Researcher: The target is ribonuclease VapC from Alphaproteobacteria: MTLFVDASAIVAMIAREPEAWHFSRRMDWETDRLTSAVALWEAVRAVVRVRGVDLAEARTLVADFVRDAQLRVVPIASEEADLALDAHQRFERGMHPAALNMGDCFSYACTRRHDAIILFKGQDFAQTDLKDAMLE

The starting design is an 81-residue minibinder: GPTMKEAIDLLVEEAKESAELSSKELVEELIKLFIKLTFGENAPKDTFSYQFVQKAFKEDLGNMTKDEITEYLKNYVKLFD

Where do they meet?

Modeller: On a mostly helical target surface, where Met13, Trp21, Met27 and Phe65 lie among charged residues such as Arg16, Arg25, Asp28 and Asp68. All structures and outcomes here are computed predictions, plausible but untested by experiment.

Researcher: What does the binder substitution p.Val53Leu do to complex formation?

Modeller: It is predicted to be strongly disfavoured, so the start remains the working design. Both side chains touch target Trp21 from helix 3, but with leucine, binder Ala56 loses that ring while Thr38 and Ser49 reach it. The extra bulk may disturb the fit.

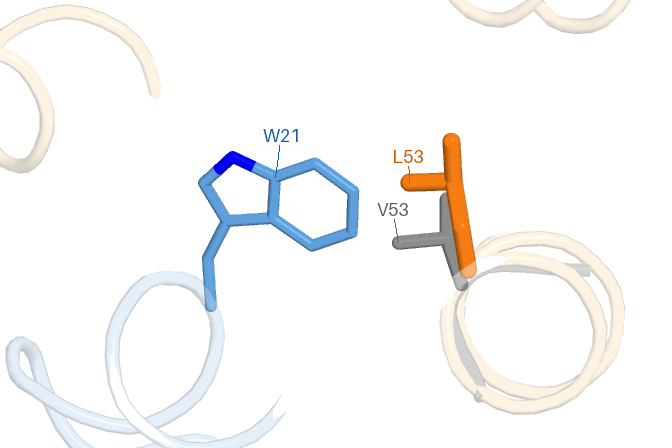
Close-up of p.Val53Leu beside target Trp21, with the old side chain gray, the new one orange and target residues blue. Each close-up shows one of several predicted models, with close polar atoms joined by dashes; the text goes by what most predictions agree on, which may be fewer bonds.

Researcher: Is p.Ala56Trp affinity-enhancing, affinity-reducing or neutral?

Modeller: Affinity-reducing, by prediction. This helix 3 position still meets target Arg16 and Trp21, but binder Phe52 loses its contact with the latter. The large indole probably crowds its neighbour.

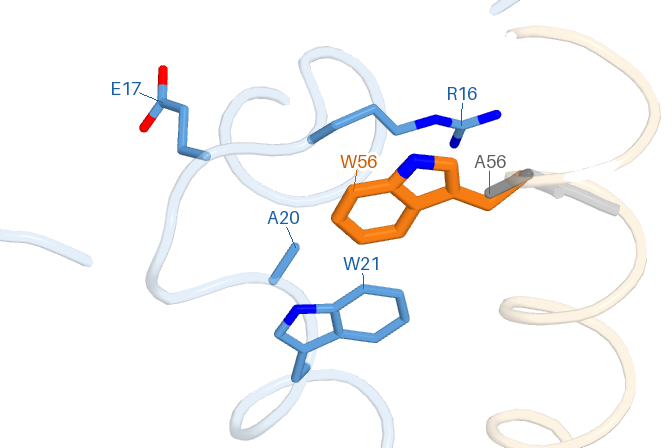
Close-up of p.Ala56Trp with target Arg16, Glu17, Ala20 and Trp21.

Researcher: Would p.Phe52Val bind weaker than the working design, or stronger?

Modeller: Much weaker, the model predicts. From helix 3, phenylalanine spans target Met13, Ala20, Trp21 and Ser24. Valine keeps only Trp21 and seems too short to fill this largely hydrophobic patch.

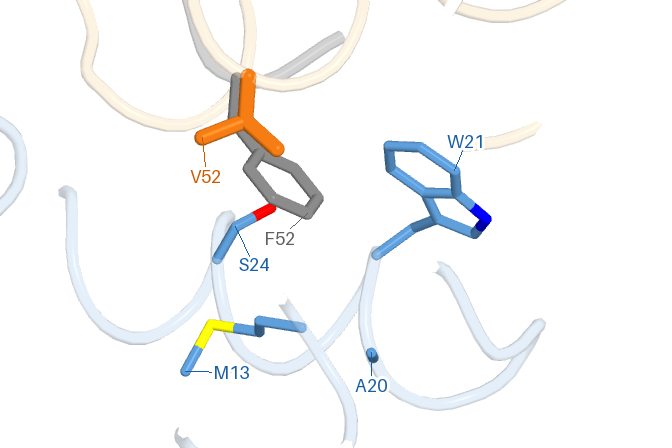
Close-up of p.Phe52Val with target Met13, Ala20, Trp21 and Ser24.

Researcher: How does p.Asp9Glu affect complex formation?

Modeller: It is predicted to be favoured, and this becomes the working design. Neither acid, on helix 1, makes a lasting target contact. Elsewhere, binder Tyr76 now lies against target Arg16 and hydrogen-bonds to its backbone, while binder Leu79 meets target Pro18, so the benefit appears indirect.

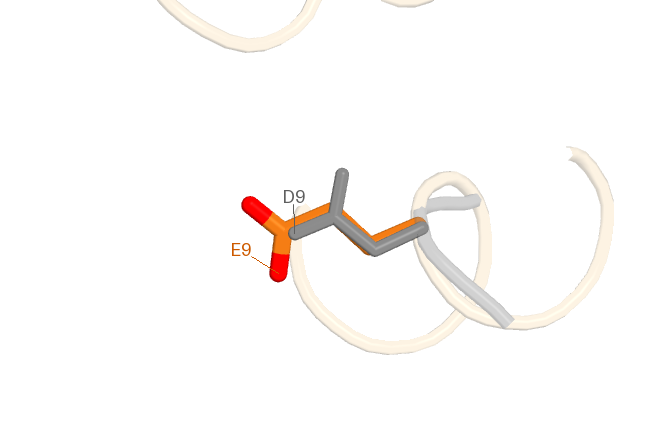
Close-up of p.Asp9Glu, with the old binder overlaid on the new pose and no target residue nearby.

Researcher: How would you classify p.Tyr76Asn?

Modeller: As affinity-reducing in the model. The helix 4 tyrosine contacts target Arg16 and hydrogen-bonds to both its backbone and target Trp21. Asparagine holds none of these, presumably for lack of reach. Binder Phe57 and Leu79 also lose contacts, and a salt bridge gained between binder Glu41 and target Arg25 does not compensate.

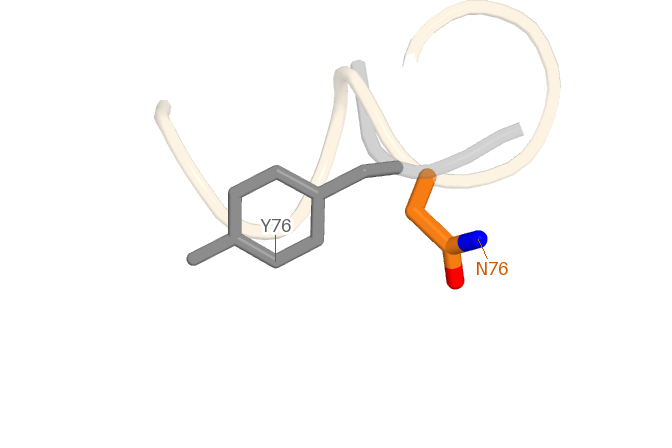
Close-up of p.Tyr76Asn, with the old binder overlaid on the new pose and no target residue nearby.

Researcher: Is binding weaker or stronger with p.Phe52Leu?

Modeller: Probably neither; it is predicted to be roughly equal, so phenylalanine stays. Leucine gives up target Ala20 and Ser24 but keeps Trp21 and, unlike valine, Met13. Hydrophobic reach toward that methionine may matter more than aromaticity.

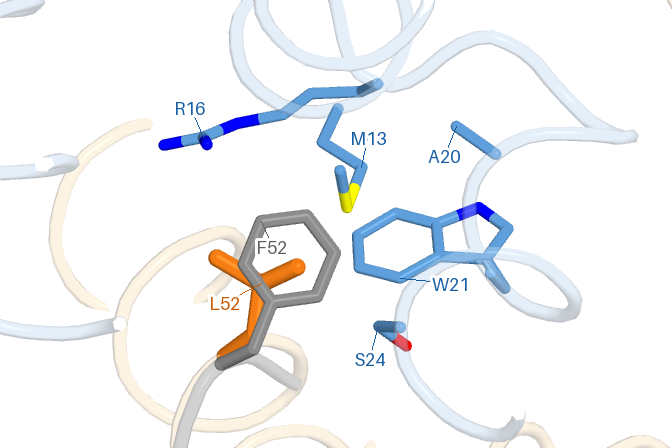
Close-up of p.Phe52Leu with target Met13, Arg16, Ala20, Trp21 and Ser24.

Researcher: What is expected for complex formation with p.Phe39Tyr?

Modeller: It is predicted to be unaffected, and the substitution is set aside. The helix 2 ring still rests on target Arg25, and tyrosine adds hydrogen bonds to target Ser24 and the Trp21 backbone. These may only repay the cost of taking the hydroxyl out of water.

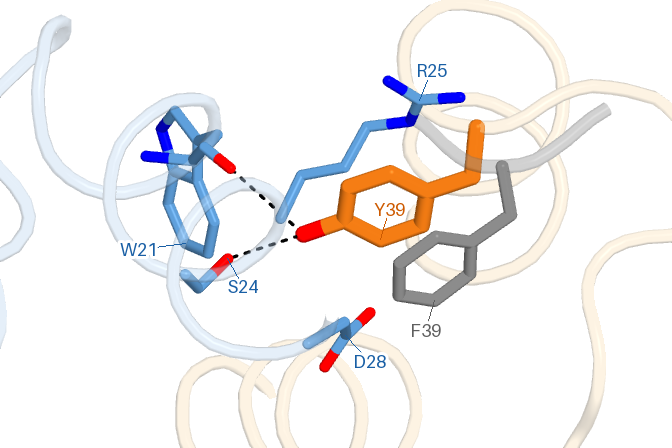
Close-up of p.Phe39Tyr with target Trp21, Ser24, Arg25 and Asp28.

Researcher: Does p.Phe80Trp enhance affinity, reduce it or leave it alone?

Modeller: It reduces predicted affinity. Phenylalanine, in the binder's terminal loop, touches target Pro18, whereas tryptophan finds no stable partner. Binder Tyr76 also loses its hold on target Arg16 and Trp21, suggesting that the larger ring unsettles this end of the binder.

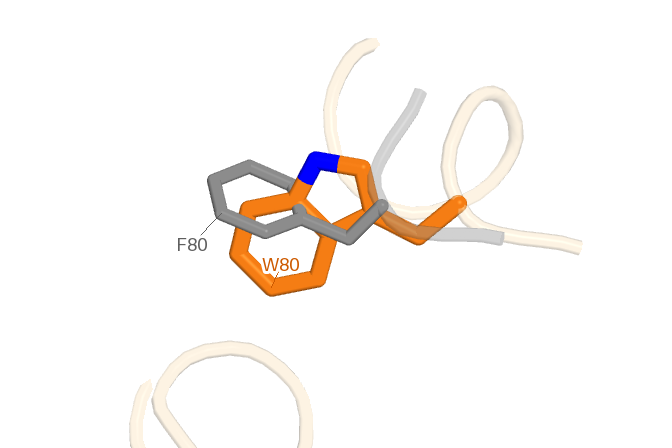
Close-up of p.Phe80Trp, with the old binder overlaid on the new pose and no target residue nearby.

Researcher: Would the p.Val53Ser design bind weaker or stronger?

Modeller: Weaker, according to the prediction. Serine still touches target Trp21, but a small polar group probably covers the ring less well, and binder Tyr76 shifts its packing from target Arg16 to Trp21. With leucine also losing, this position seems to suit a compact hydrophobic residue.

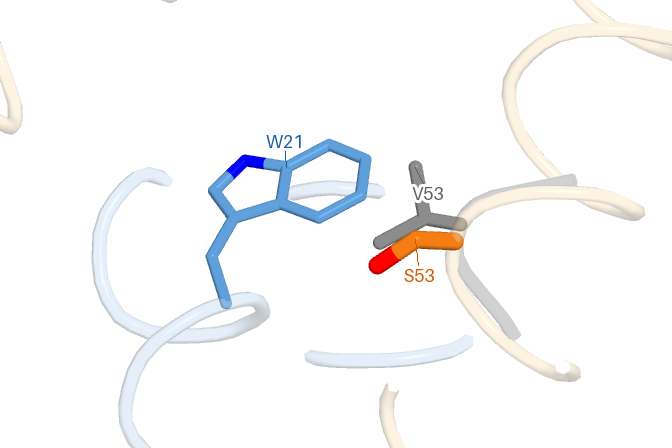
Close-up of p.Val53Ser with target Trp21.

Researcher: How does complex formation respond to p.Thr47Tyr?

Modeller: It is predicted to stay about the same, so threonine remains. Either residue leans on target Asp28 from the loop before helix 3, and the ring finds no additional partner.

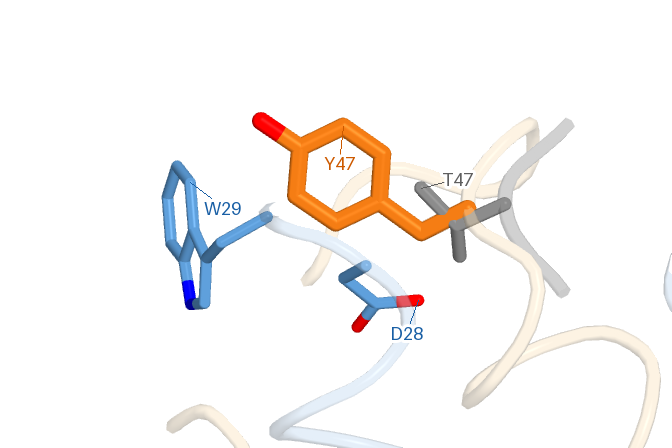
Close-up of p.Thr47Tyr with target Asp28 and Trp29.

Researcher: Which affinity class does p.Phe48Ile fall into?

Modeller: Strongly affinity-reducing, as modelled. Phenylalanine on helix 3 nestles among target Ser24, Met27, Phe65, Asp68 and Ala69. Isoleucine retains Ala69 and the backbone hydrogen bond to target Asp28, and picks up target Arg33, but loses the rest. A short branched chain apparently cannot replace the broad ring.

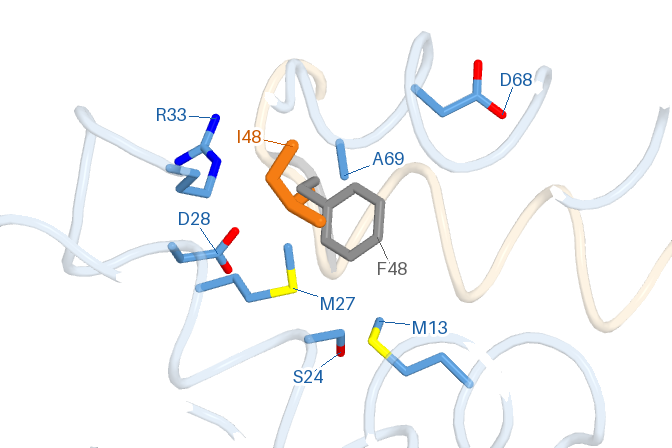
Close-up of p.Phe48Ile with target residues including Ser24, Met27, Asp28, Arg33 and Ala69.

Researcher: Would p.Ser49Arg weaken binding or strengthen it?

Modeller: It is expected to weaken it greatly. This helix 3 serine hydrogen-bonds to target Asp28 through both side chain and backbone. Arginine keeps only the backbone bond and brings positive charge close to target Arg25, while binder Phe34 and Phe39 lose their contacts. Repulsion and the missing bond probably both contribute.

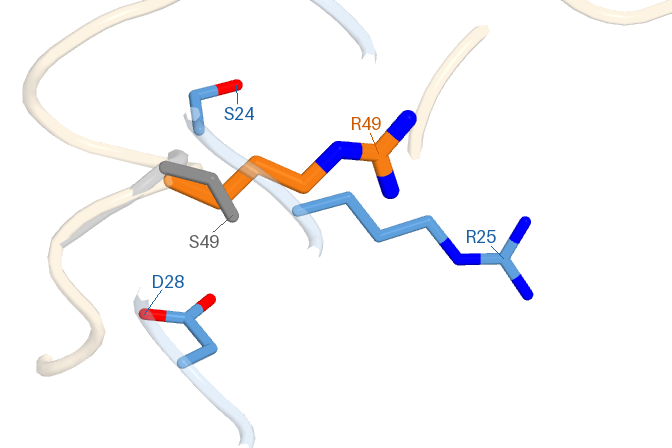
Close-up of p.Ser49Arg with target Ser24, Arg25 and Asp28.

Researcher: What does p.Phe39Leu do to complex formation?

Modeller: It is predicted to be favoured, and the substitution joins p.Asp9Glu in the working design. Leucine rests on target Arg25 just as phenylalanine does, so the contacts do not explain the gain. Given the tyrosine result, a smaller aliphatic chain may simply fit better than either ring.

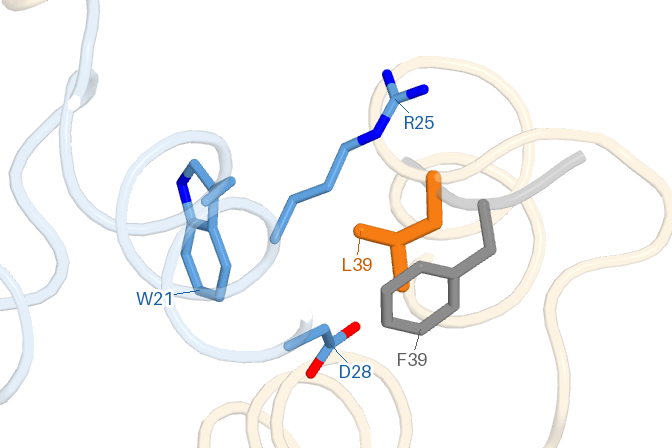
Close-up of p.Phe39Leu with target Trp21, Arg25 and Asp28.

Researcher: Is p.Lys58Arg enhancing, reducing or neutral for affinity?

Modeller: Neutral in the prediction, and it is not kept. The substitution preserves the charge at a helix 3 position where neither residue steadily engages the target. Binder Thr38 loses target His22 at no apparent cost.

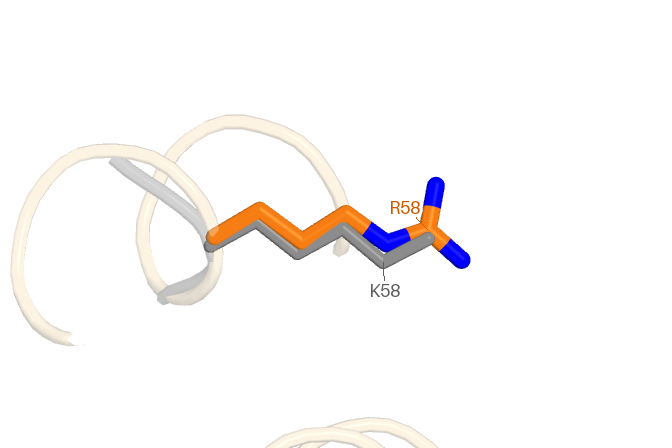
Close-up of p.Lys58Arg, with no target residue near enough to draw.

Researcher: Would p.Thr47Gly bind weaker or stronger than the working design?

Modeller: About equally, by prediction, so threonine stays. Glycine only grazes target Asp28, while nearby binder contacts rearrange around target Arg25. As tyrosine is tolerated too, this loop side chain seems to contribute little.

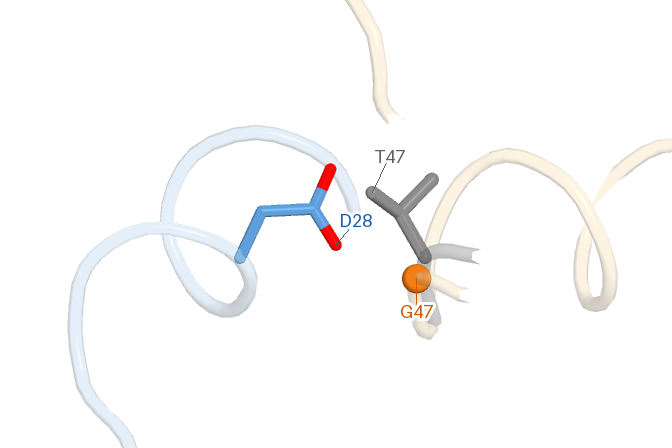
Close-up of p.Thr47Gly with target Asp28.

Researcher: How does p.Leu79Gln affect complex formation?

Modeller: It is predicted to make no real difference, and leucine is retained. Both residues reach target Pro18 from helix 4, so this contact apparently accepts a polar side chain too.

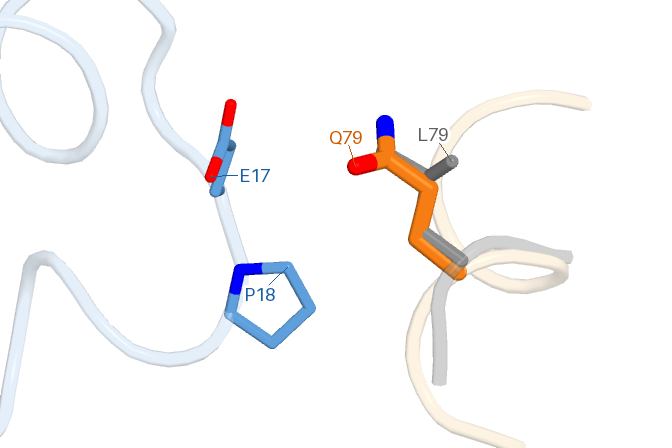
Close-up of p.Leu79Gln with target Glu17 and Pro18.

Researcher: How would you classify the p.Leu10Asn design?

Modeller: As neutral for computed affinity, and it is not carried forward. The change from hydrophobic to polar is considerable, but neither residue at this helix 1 position has a persistent target partner.

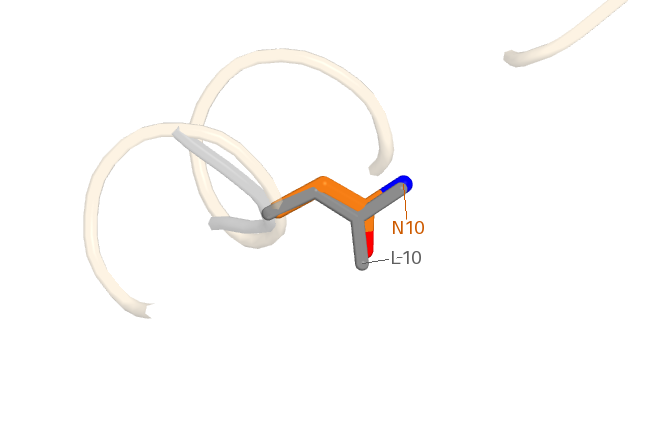
Close-up of p.Leu10Asn, with no target residue near enough to draw.

Researcher: Is binding weaker or stronger with p.Glu14Lys?

Modeller: Stronger, the model predicts, and the working design takes it up. Neither residue holds a target contact from helix 1. Binder Met4 gains target Trp21 and binder Ser49 gains target Arg25, while binder Thr38 loses its packing and binder Asp60 loses a salt bridge to target Arg51. The charge reversal may act indirectly, but these mixed changes give no clear explanation.

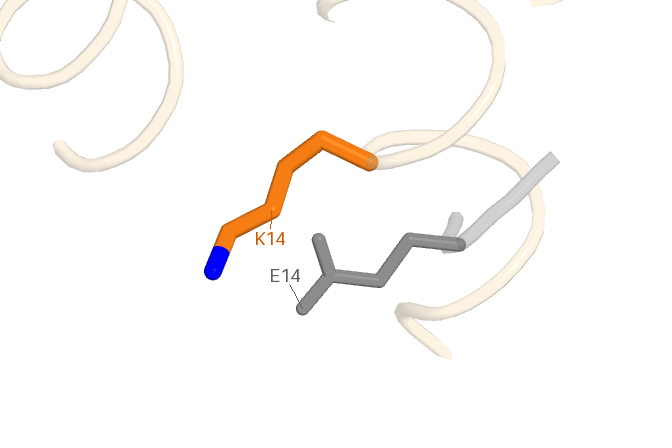
Close-up of p.Glu14Lys, with the old binder overlaid on the new pose and no target residue nearby.

Researcher: Which design ranks best overall?

Modeller: The one combining p.Asp9Glu, p.Glu14Lys and p.Phe39Leu, which ranks far above the start and has a confidently predicted interface: GPTMKEAIELLVEKAKESAELSSKELVEELIKLFIKLTLGENAPKDTFSYQFVQKAFKEDLGNMTKDEITEYLKNYVKLFD

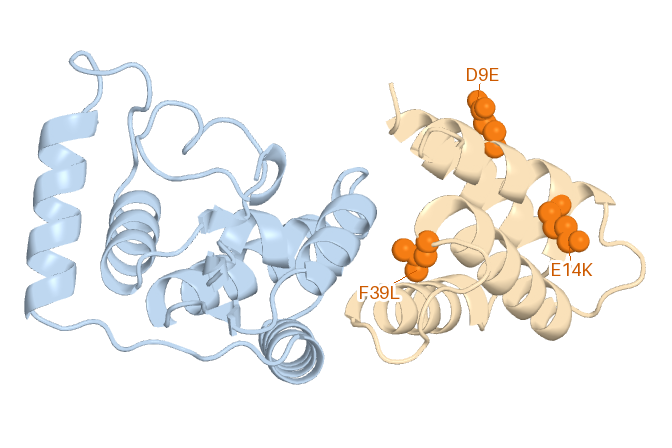
The whole final complex, with the target pale blue, the binder pale orange and side chains that differ from the start as orange spheres.

Researcher: What does this target want from a binder?

Modeller: The predictions favour an interface built on binder helix 3. That means a broad aromatic at 48 against target Met27 and Phe65, a small hydrogen-bonding serine at 49 for target Asp28, and phenylalanine or leucine at 52 to reach target Met13. Beside target Trp21, they favour the binder's compact Val53 and Ala56.

Around that core, they prefer binder Leu39 against target Arg25, binder Tyr76 bridging target Arg16 and Trp21, and binder Phe80 on target Pro18. Binder Glu9 and Lys14 seem to help indirectly, while positions 10, 47, 58 and 79 tolerate the substitutions tried.

They argue against extra bulk at binder positions 53, 56 and 80, against serine at 53, against side chains too short to span the contacts at 48, 52 and 76, and against a long positive residue at 49, next to target Arg25.